Client: The target is a DUF2703 domain-containing protein from Hydrogenedentes bacterium.
Target sequence: MQIRLLIFKGCPSGPKAEQVLKEVLEEEGIKDPIEIIDVPDMETAIREHFLGSPTIQINGRDIEESRQHDAPCYGCRIYRTPEGDSGVPPKELIRSAIRKASDGNN
Starting binder: GEKKFEVTTSDGEKVIFVVSKDEVKILKNNGDEVKIYKSRGQYTLQFLDKDGETTMMIAILERKDGSFSVLAIDADGNSLKVKKLN

Predicted starting complex, target first:
């Protein structure tokens, strides 16, 4: 599967998002590499469908299905979780997207 | 209207800004350079030290009811305290 982590350069959430993503991939037994993509401007954000930093895409789809058709955004991303707003996606959001890509969301 | 927020940095310093639909203005900062990015209904403030390293980022999202959601994160990605002043 194609795994992409898109980051606004210098974003403090970038390293944390990478770590959380690695942990979920290990838990799910996924060995595919993470492609880390720097998003330096709005033109790149449009081309890559960047929804703010960090963005995670599995097989070209954002892990947050409800935002799949949102307009690109050059800046920080807020993830709303049961525990509050976060700059890092929760593990369950990532895990759900990986499982859909693996299991026969064929 | 215009809404005012206070962020307490990890060092205990105060940063104060005001936000409206069209503008964000820094009223008090800690001496860092601030870059402001605007993208449909959202502002991002990037705070940079004199070496160009990011010390803090603030995301400001306008909600449908006209209020603002504010998330501030330090250089380590930890959430910072945000206080709405008005």
């Amino acid at each position: 599967m194609q795994i992409r982590l898109l980051i606004f350069k210098g974003c403090p959430s970038g390293p944390k998002a990478e770590q959380v993503l690695k942990e979920v991939l290990e838990e799910e037994g996924i060995k595919d590499p993470i492609e880390i993509i720097d998003v330096p401007d709005m033109e790149t954000a449009i081309r890559e469908h960047f929804l703010g930093s960090p963005t995670i895409q599995i097989n070209g789809r954002d892990i947050e299905e409800s935002r799949q058709h949102d307009a690109p955004c050059y800046g920080c991303r807020i993830y709303r979780t049961p525990e509050g707003d976060s700059g890092v996606p929760p593990k369950e959001l990532i895990r759900s997207a990986i499982r859909k890509a693996s299991d026969g969301n064929n | 209207g215009e809404k005012k927020f206070e962020v307490t940095t990890s060092d205990g310093e105060k940063v104060i800004f005001v936000v409206s639909k069209d503008e964000v203005k820094i009223l008090k900062n800690n001496g860092d350079e601030v870059k402001i990015y605007k993208s449909r209904g959202q502002y991002t403030l990037q705070f940079l030290d004199k070496d160009g390293e990011t010390t803090m980022m603030i995301a400001i999202l306008e909600r449908k009811d006209g209020s603002f959601s504010v998330l501030a994160i330090d250089a380590d990605g930890n959430s910072l305290k945000v206080k709405k002043l008005n």

Consultant: All structures and binding outcomes here are computational estimates, and none has been measured.

Client: What happens with Q to A at position 42, I to Q at 73 and G to Q at 77 in the binder?

Consultant: Q42 hydrogen-bonds to the backbone of target C76, I73 rests on target P12, and G77's backbone bonds to target K16. Predicted binding is reduced. Both glutamines find hydrogen bonds, but A42 makes no steady contact and binder T54 loses target G10 and P12, which may outweigh the gains. The starting design remains the reference.

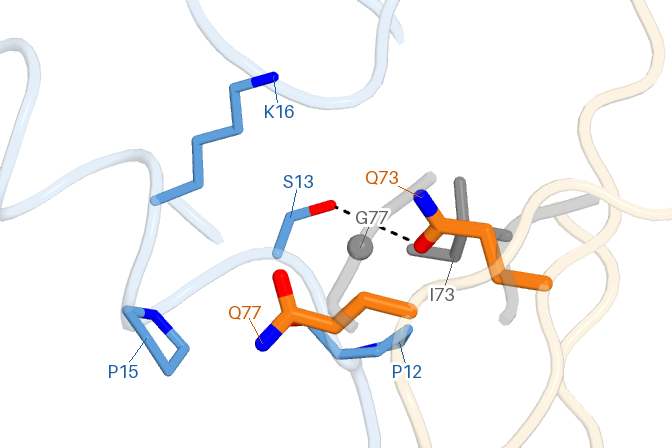
Binder G to Q at 77 and I to Q at 73 near target P12, S13 and K16, with old side chains gray, new ones orange and target residues blue. Throughout, dashed lines are the polar contacts of just the one model drawn; a bond that most other predictions lack is treated as absent in the text.

Client: And S to R at position 39, R to L at 40 and L to G at 71?

Consultant: S39 sits against target C73, R40 grazes target A71, and L71 covers target I78 and S86. Computed binding goes down sharply, and no reliable complex emerges. Removing leucine's hydrophobic cover is one plausible cause.

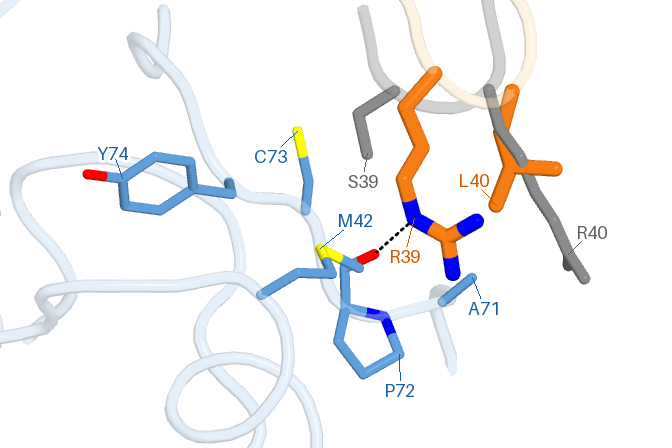
S to R at 39 and R to L at 40, beside target A71, C73 and Y74.

Client: What about Y to D at position 37 with M to L at 57?

Consultant: Y37 lies against target F8 and Y74, while M57 contacts target F8, C11, P12 and C76. The pair is expected to hurt badly. L57 keeps most contacts, but D37 scarcely reaches the aromatic patch, which probably suits a ring better than a small charged group.

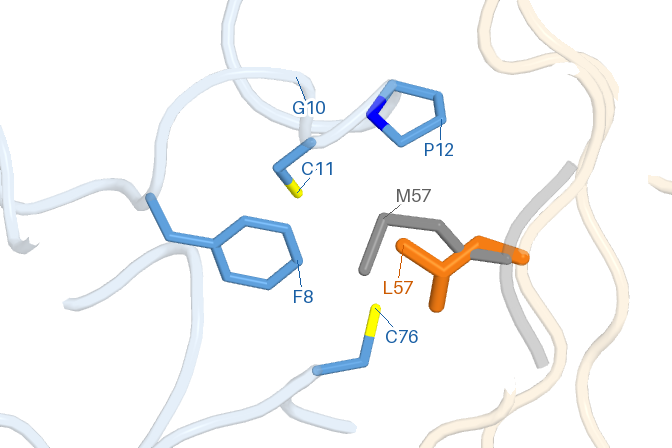
M to L at 57, near target F8, C11, P12 and C76.

Client: Suppose L to H at position 71, G to Y at 77 and N to Y at 78?

Consultant: L71 covers target I78 and S86; binder G77 and N78 both hydrogen-bond to target K16. This is computed to be very unfavorable. The binding mode is uncertain, so crowding by the tyrosines is only a guess.

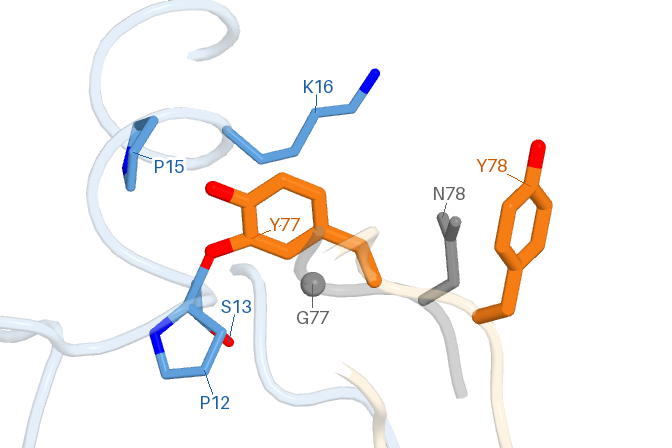
G to Y at 77 and N to Y at 78, near target P12 and K16.

Client: How about M to K at position 57, D to W at 76 and G to E at 77?

Consultant: M57 sits among target F8, C11, P12 and C76. D76 brushes target P12 and K16, and G77 bonds to that lysine. Predicted binding is greatly reduced, with no dependable docking. Burying a charge at 57 could be costly.

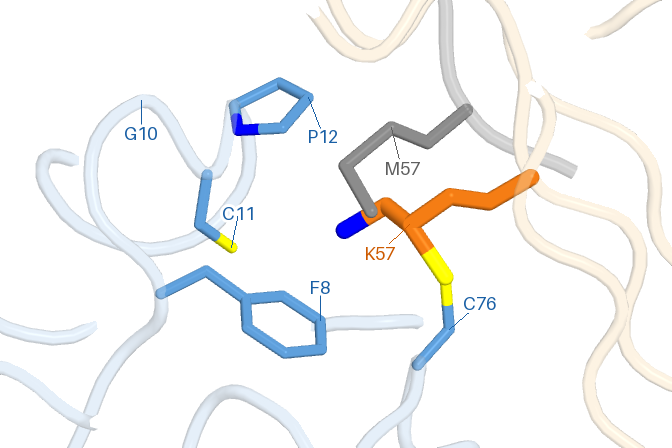
M to K at 57, near target F8, C11, P12 and C76.

Client: And A to V at position 59 with L to I at 71?

Consultant: Both touch target I78, and L71 also meets target S86. These mutations are predicted to weaken binding. V59 adds target C76 and I71 adds target D85, but binder T44 and T54 lose packing. The branched side chains may shift how the binder's sheet sits.

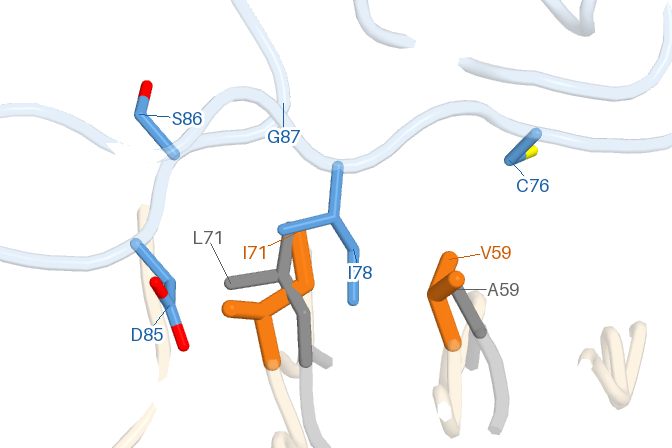
L to I at 71 and A to V at 59, by target C76, I78, D85 and S86.

Client: What of L to K at position 61, S to L at 69 and S to V at 79?

Consultant: L61 and S69 skim target I78, S69 also skims target D85, and S79 has no steady partner. Predicted binding is improved, making this variant the reference. L69 packs against target I78 and R80, and V79 just reaches target D85. Wider hydrophobic coverage may outweigh placing K61 near the like-charged target R67.

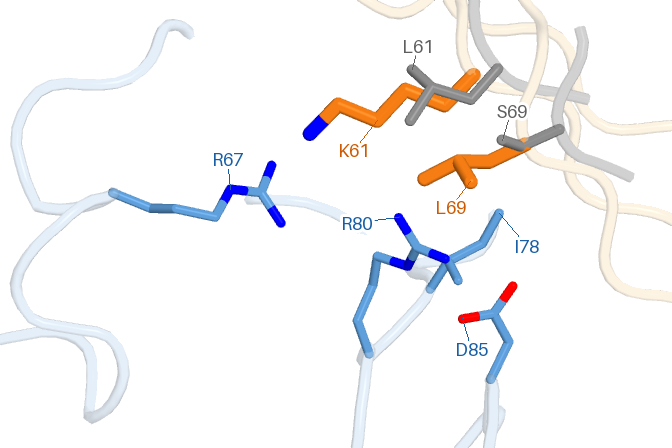
S to L at 69 and L to K at 61, near target R67, I78 and R80.

Client: From there, L to M at position 71, I to F at 73 and D to Q at 74?

Consultant: L71 now contacts target I78, D85 and S86; I73 rests on target P12, which D74 grazes. Computed binding goes down. M71 keeps those partners and F73 adds target G87, but binder T54, M57 and L69 each lose a contact, perhaps displaced by the added bulk.

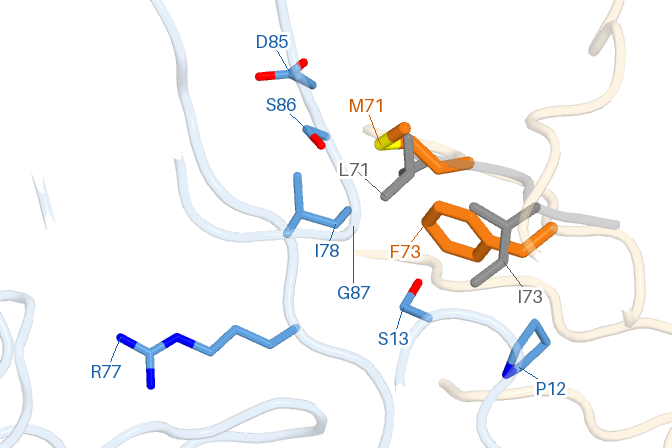
L to M at 71 and I to F at 73, near target P12, I78, S86 and G87.

Client: What about A to L at position 59, L to M at 71 and G to A at 77?

Consultant: A59 meets target C76 and I78, L71 covers target I78, D85 and S86, and G77 bonds to target K16. The combination is expected to hurt. L59 reaches target R77 and A77 meets target P12, but binder L69 leaves target R80 and binder N78 releases target K16. Position 59 may have little spare room.

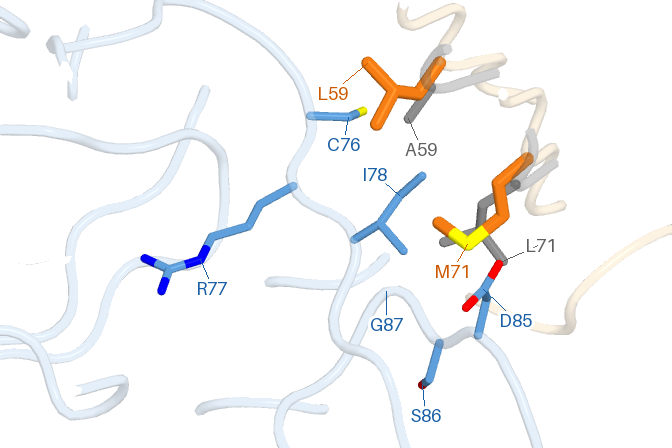
L to M at 71 and A to L at 59, by target C76, R77 and I78.

Client: And Y to A at position 37, T to V at 44 and R to K at 63?

Consultant: Y37 contacts target F8 and Y74. T44 packs against target G75 and C76, hydrogen-bonding to the latter's backbone, and R63 lies near target R80. Predicted binding is drastically reduced, leaving no credible arrangement. Losing both the ring and threonine's hydroxyl may remove two anchors.

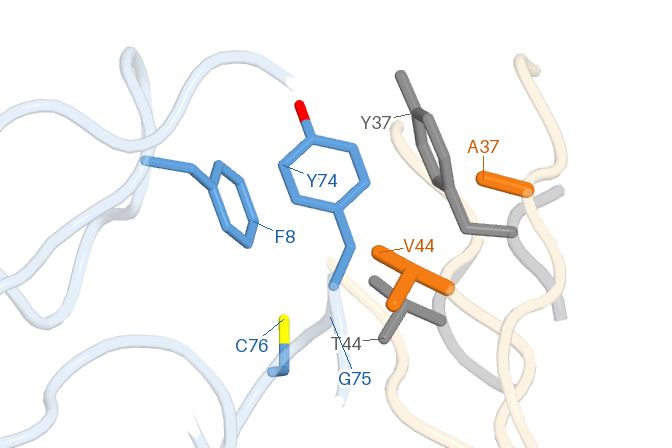
T to V at 44 and Y to A at 37, near target F8, Y74, G75 and C76.

Client: How does Q to H at position 42 fare with G to A at 77?

Consultant: In this reference Q42 only brushes target C73 and C76, while G77 bonds to target K16. The pair is computed to be favorable and joins the reference. H42 packs against target C73 and A77 against target P12, seemingly compensating for lost hydrogen bonds to target K16.

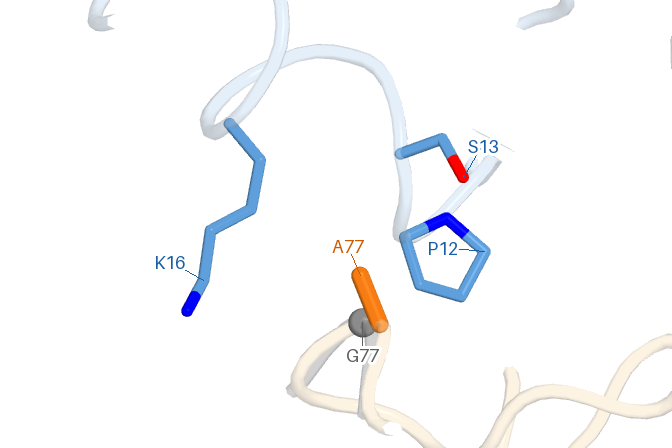
G to A at 77, beside target P12, S13 and K16.

Client: Then M to F at position 57 with D to Q at 76?

Consultant: M57 contacts target F8, C11, P12 and C76; D76 grazes target P12. This variant is predicted to weaken binding. F57 adds target G10, while binder T54 loses its bond there and its packing on target P12. The ring may crowd it out.

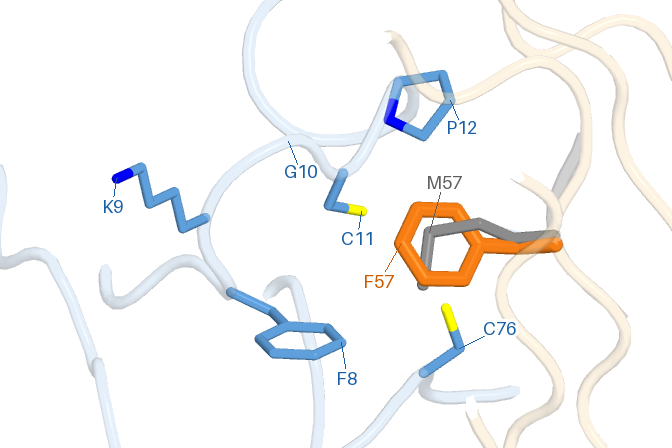
M to F at 57, near target F8, G10, C11 and P12.

Client: What about Y to V at position 37, L to F at 69 and D to E at 76?

Consultant: Y37 meets target F8 and Y74, L69 meets target I78 and R80, and D76 skims target P12. Computed binding goes down steeply. V37 retains both partners, presumably over less surface, while F69 loses target I78 and binder T44 loses target G75.

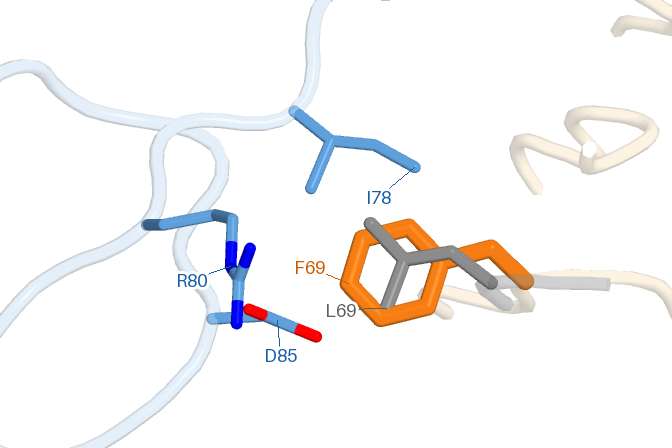
L to F at 69, by target I78, R80 and D85.

Client: And Y to R at position 37 with L to A at 69?

Consultant: Again, Y37 covers target F8 and Y74, and L69 covers target I78 and R80. Predicted binding is reduced. R37 keeps only target Y74, and A69 hardly reaches target I78, so thinner packing at both patches is the likely cause.

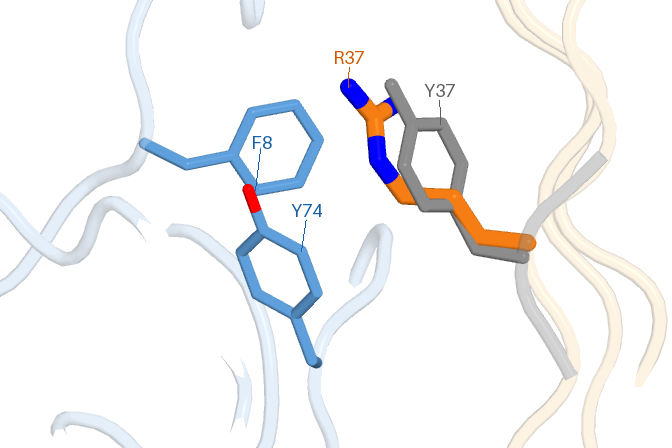
Y to R at 37, beside target F8 and Y74.

Client: Suppose Q to I at position 46, T to S at 55 and M to A at 57?

Consultant: Q46 brushes target F8, K9 and G10, T55 has no steady contact, and M57 touches target F8, C11, P12 and C76. The set is expected to help and becomes the reference. I46 packs against target F8, A57 keeps only target P12, and binder A77 shifts toward target S13. Isoleucine may take over methionine's role at target F8, though the individual effects are unresolved.

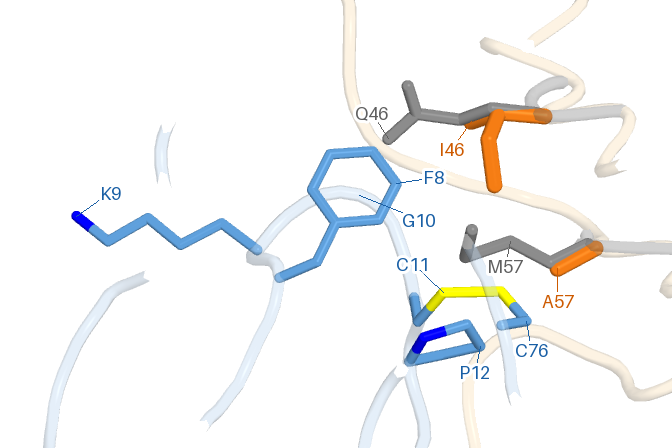
M to A at 57 and Q to I at 46, near target F8, C11 and P12.

Client: How about I to F at position 46, T to S at 54 and L to Y at 71?

Consultant: I46 contacts target F8. T54 bonds to target G10's backbone and rests on target P12; L71 covers target I78, D85 and S86. This is computed to be strongly unfavorable. F46 adds target G10 and Y71 bonds to target G87's backbone, but S54 loses target P12, and binder S39 and A59 also lose contacts. The rings may disturb the fit.

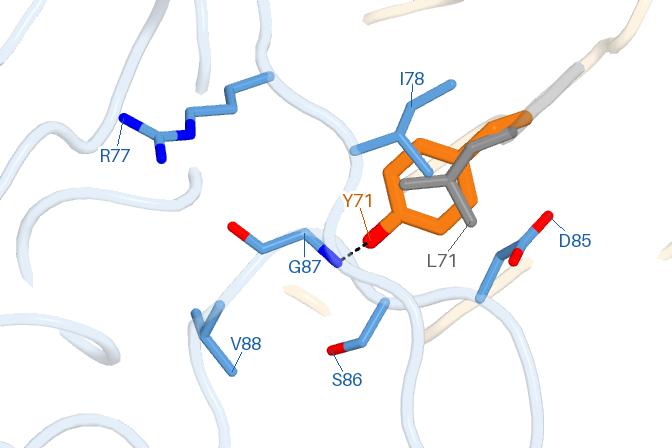
L to Y at 71, near target I78, D85, S86 and G87.

Client: And L to H at position 71 with D to A at 76?

Consultant: L71 has those same partners, and D76 now grazes target K16. Computed binding goes down. H71 bonds to target G87's backbone but loses target D85. A polar ring probably suits this site less than leucine does.

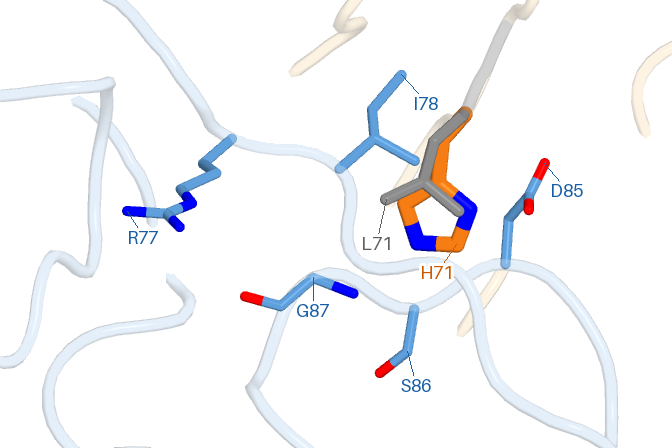
L to H at 71, by target I78, D85, S86 and G87.

Client: What about T to Y at position 54, I to D at 60 and A to K at 77?

Consultant: T54 holds target G10 and P12, I60 skims target I78, and A77 lies against target S13 and K16. These are predicted to weaken binding severely, and no trustworthy complex forms. Charge repulsion at 77, crowding at 54 or an aspartate destabilizing the strand at 60 could contribute.

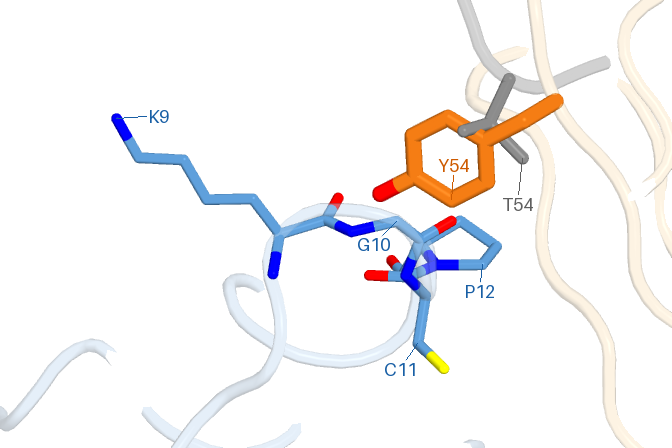
T to Y at 54, overlaid on the reference's pose, near target G10, C11 and P12.

Client: Which design comes out best overall?

Consultant: The current reference, with binder H42, I46, S55, A57, K61, L69, A77 and V79 carried forward. Its predicted binding is greatly improved over the start, and its interface is modelled confidently.
Final binder: GEKKFEVTTSDGEKVIFVVSKDEVKILKNNGDEVKIYKSRGHYTLIFLDKDGETSMAIAIKERKDGSFLVLAIDADANVLKVKKLN

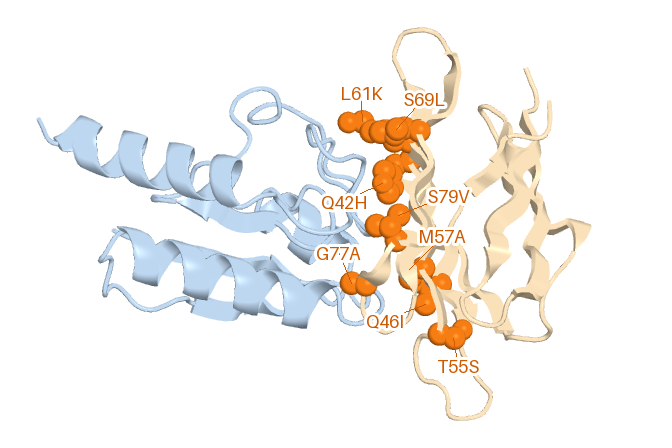
The final complex, with the target pale blue, the binder pale orange and side chains that differ from the start as orange spheres.

Client: So what does this target want from a binder?

Consultant: The predictions favor a sheet fitted closely against the target's loops, though mutations always came in groups, so individual preferences are inferred. Binder Y37 and I46 supply aromatic and aliphatic cover for target F8, with Y37 also meeting target Y74. Binder S39 and T44 offer hydroxyls to the backbone of target Y74 and C76, while H42 rests on target C73. Binder T54 bonds to target G10 and joins A57 and I73 around target P12. Leucines at 69 and 71 cover target I78, and small alanines suit 59 and 77.

The predictions argue against replacing binder Y37 or L71, enlarging A59, or putting bulky or charged groups at 57 and 77. Extra contacts often fail to pay when existing ones are lost.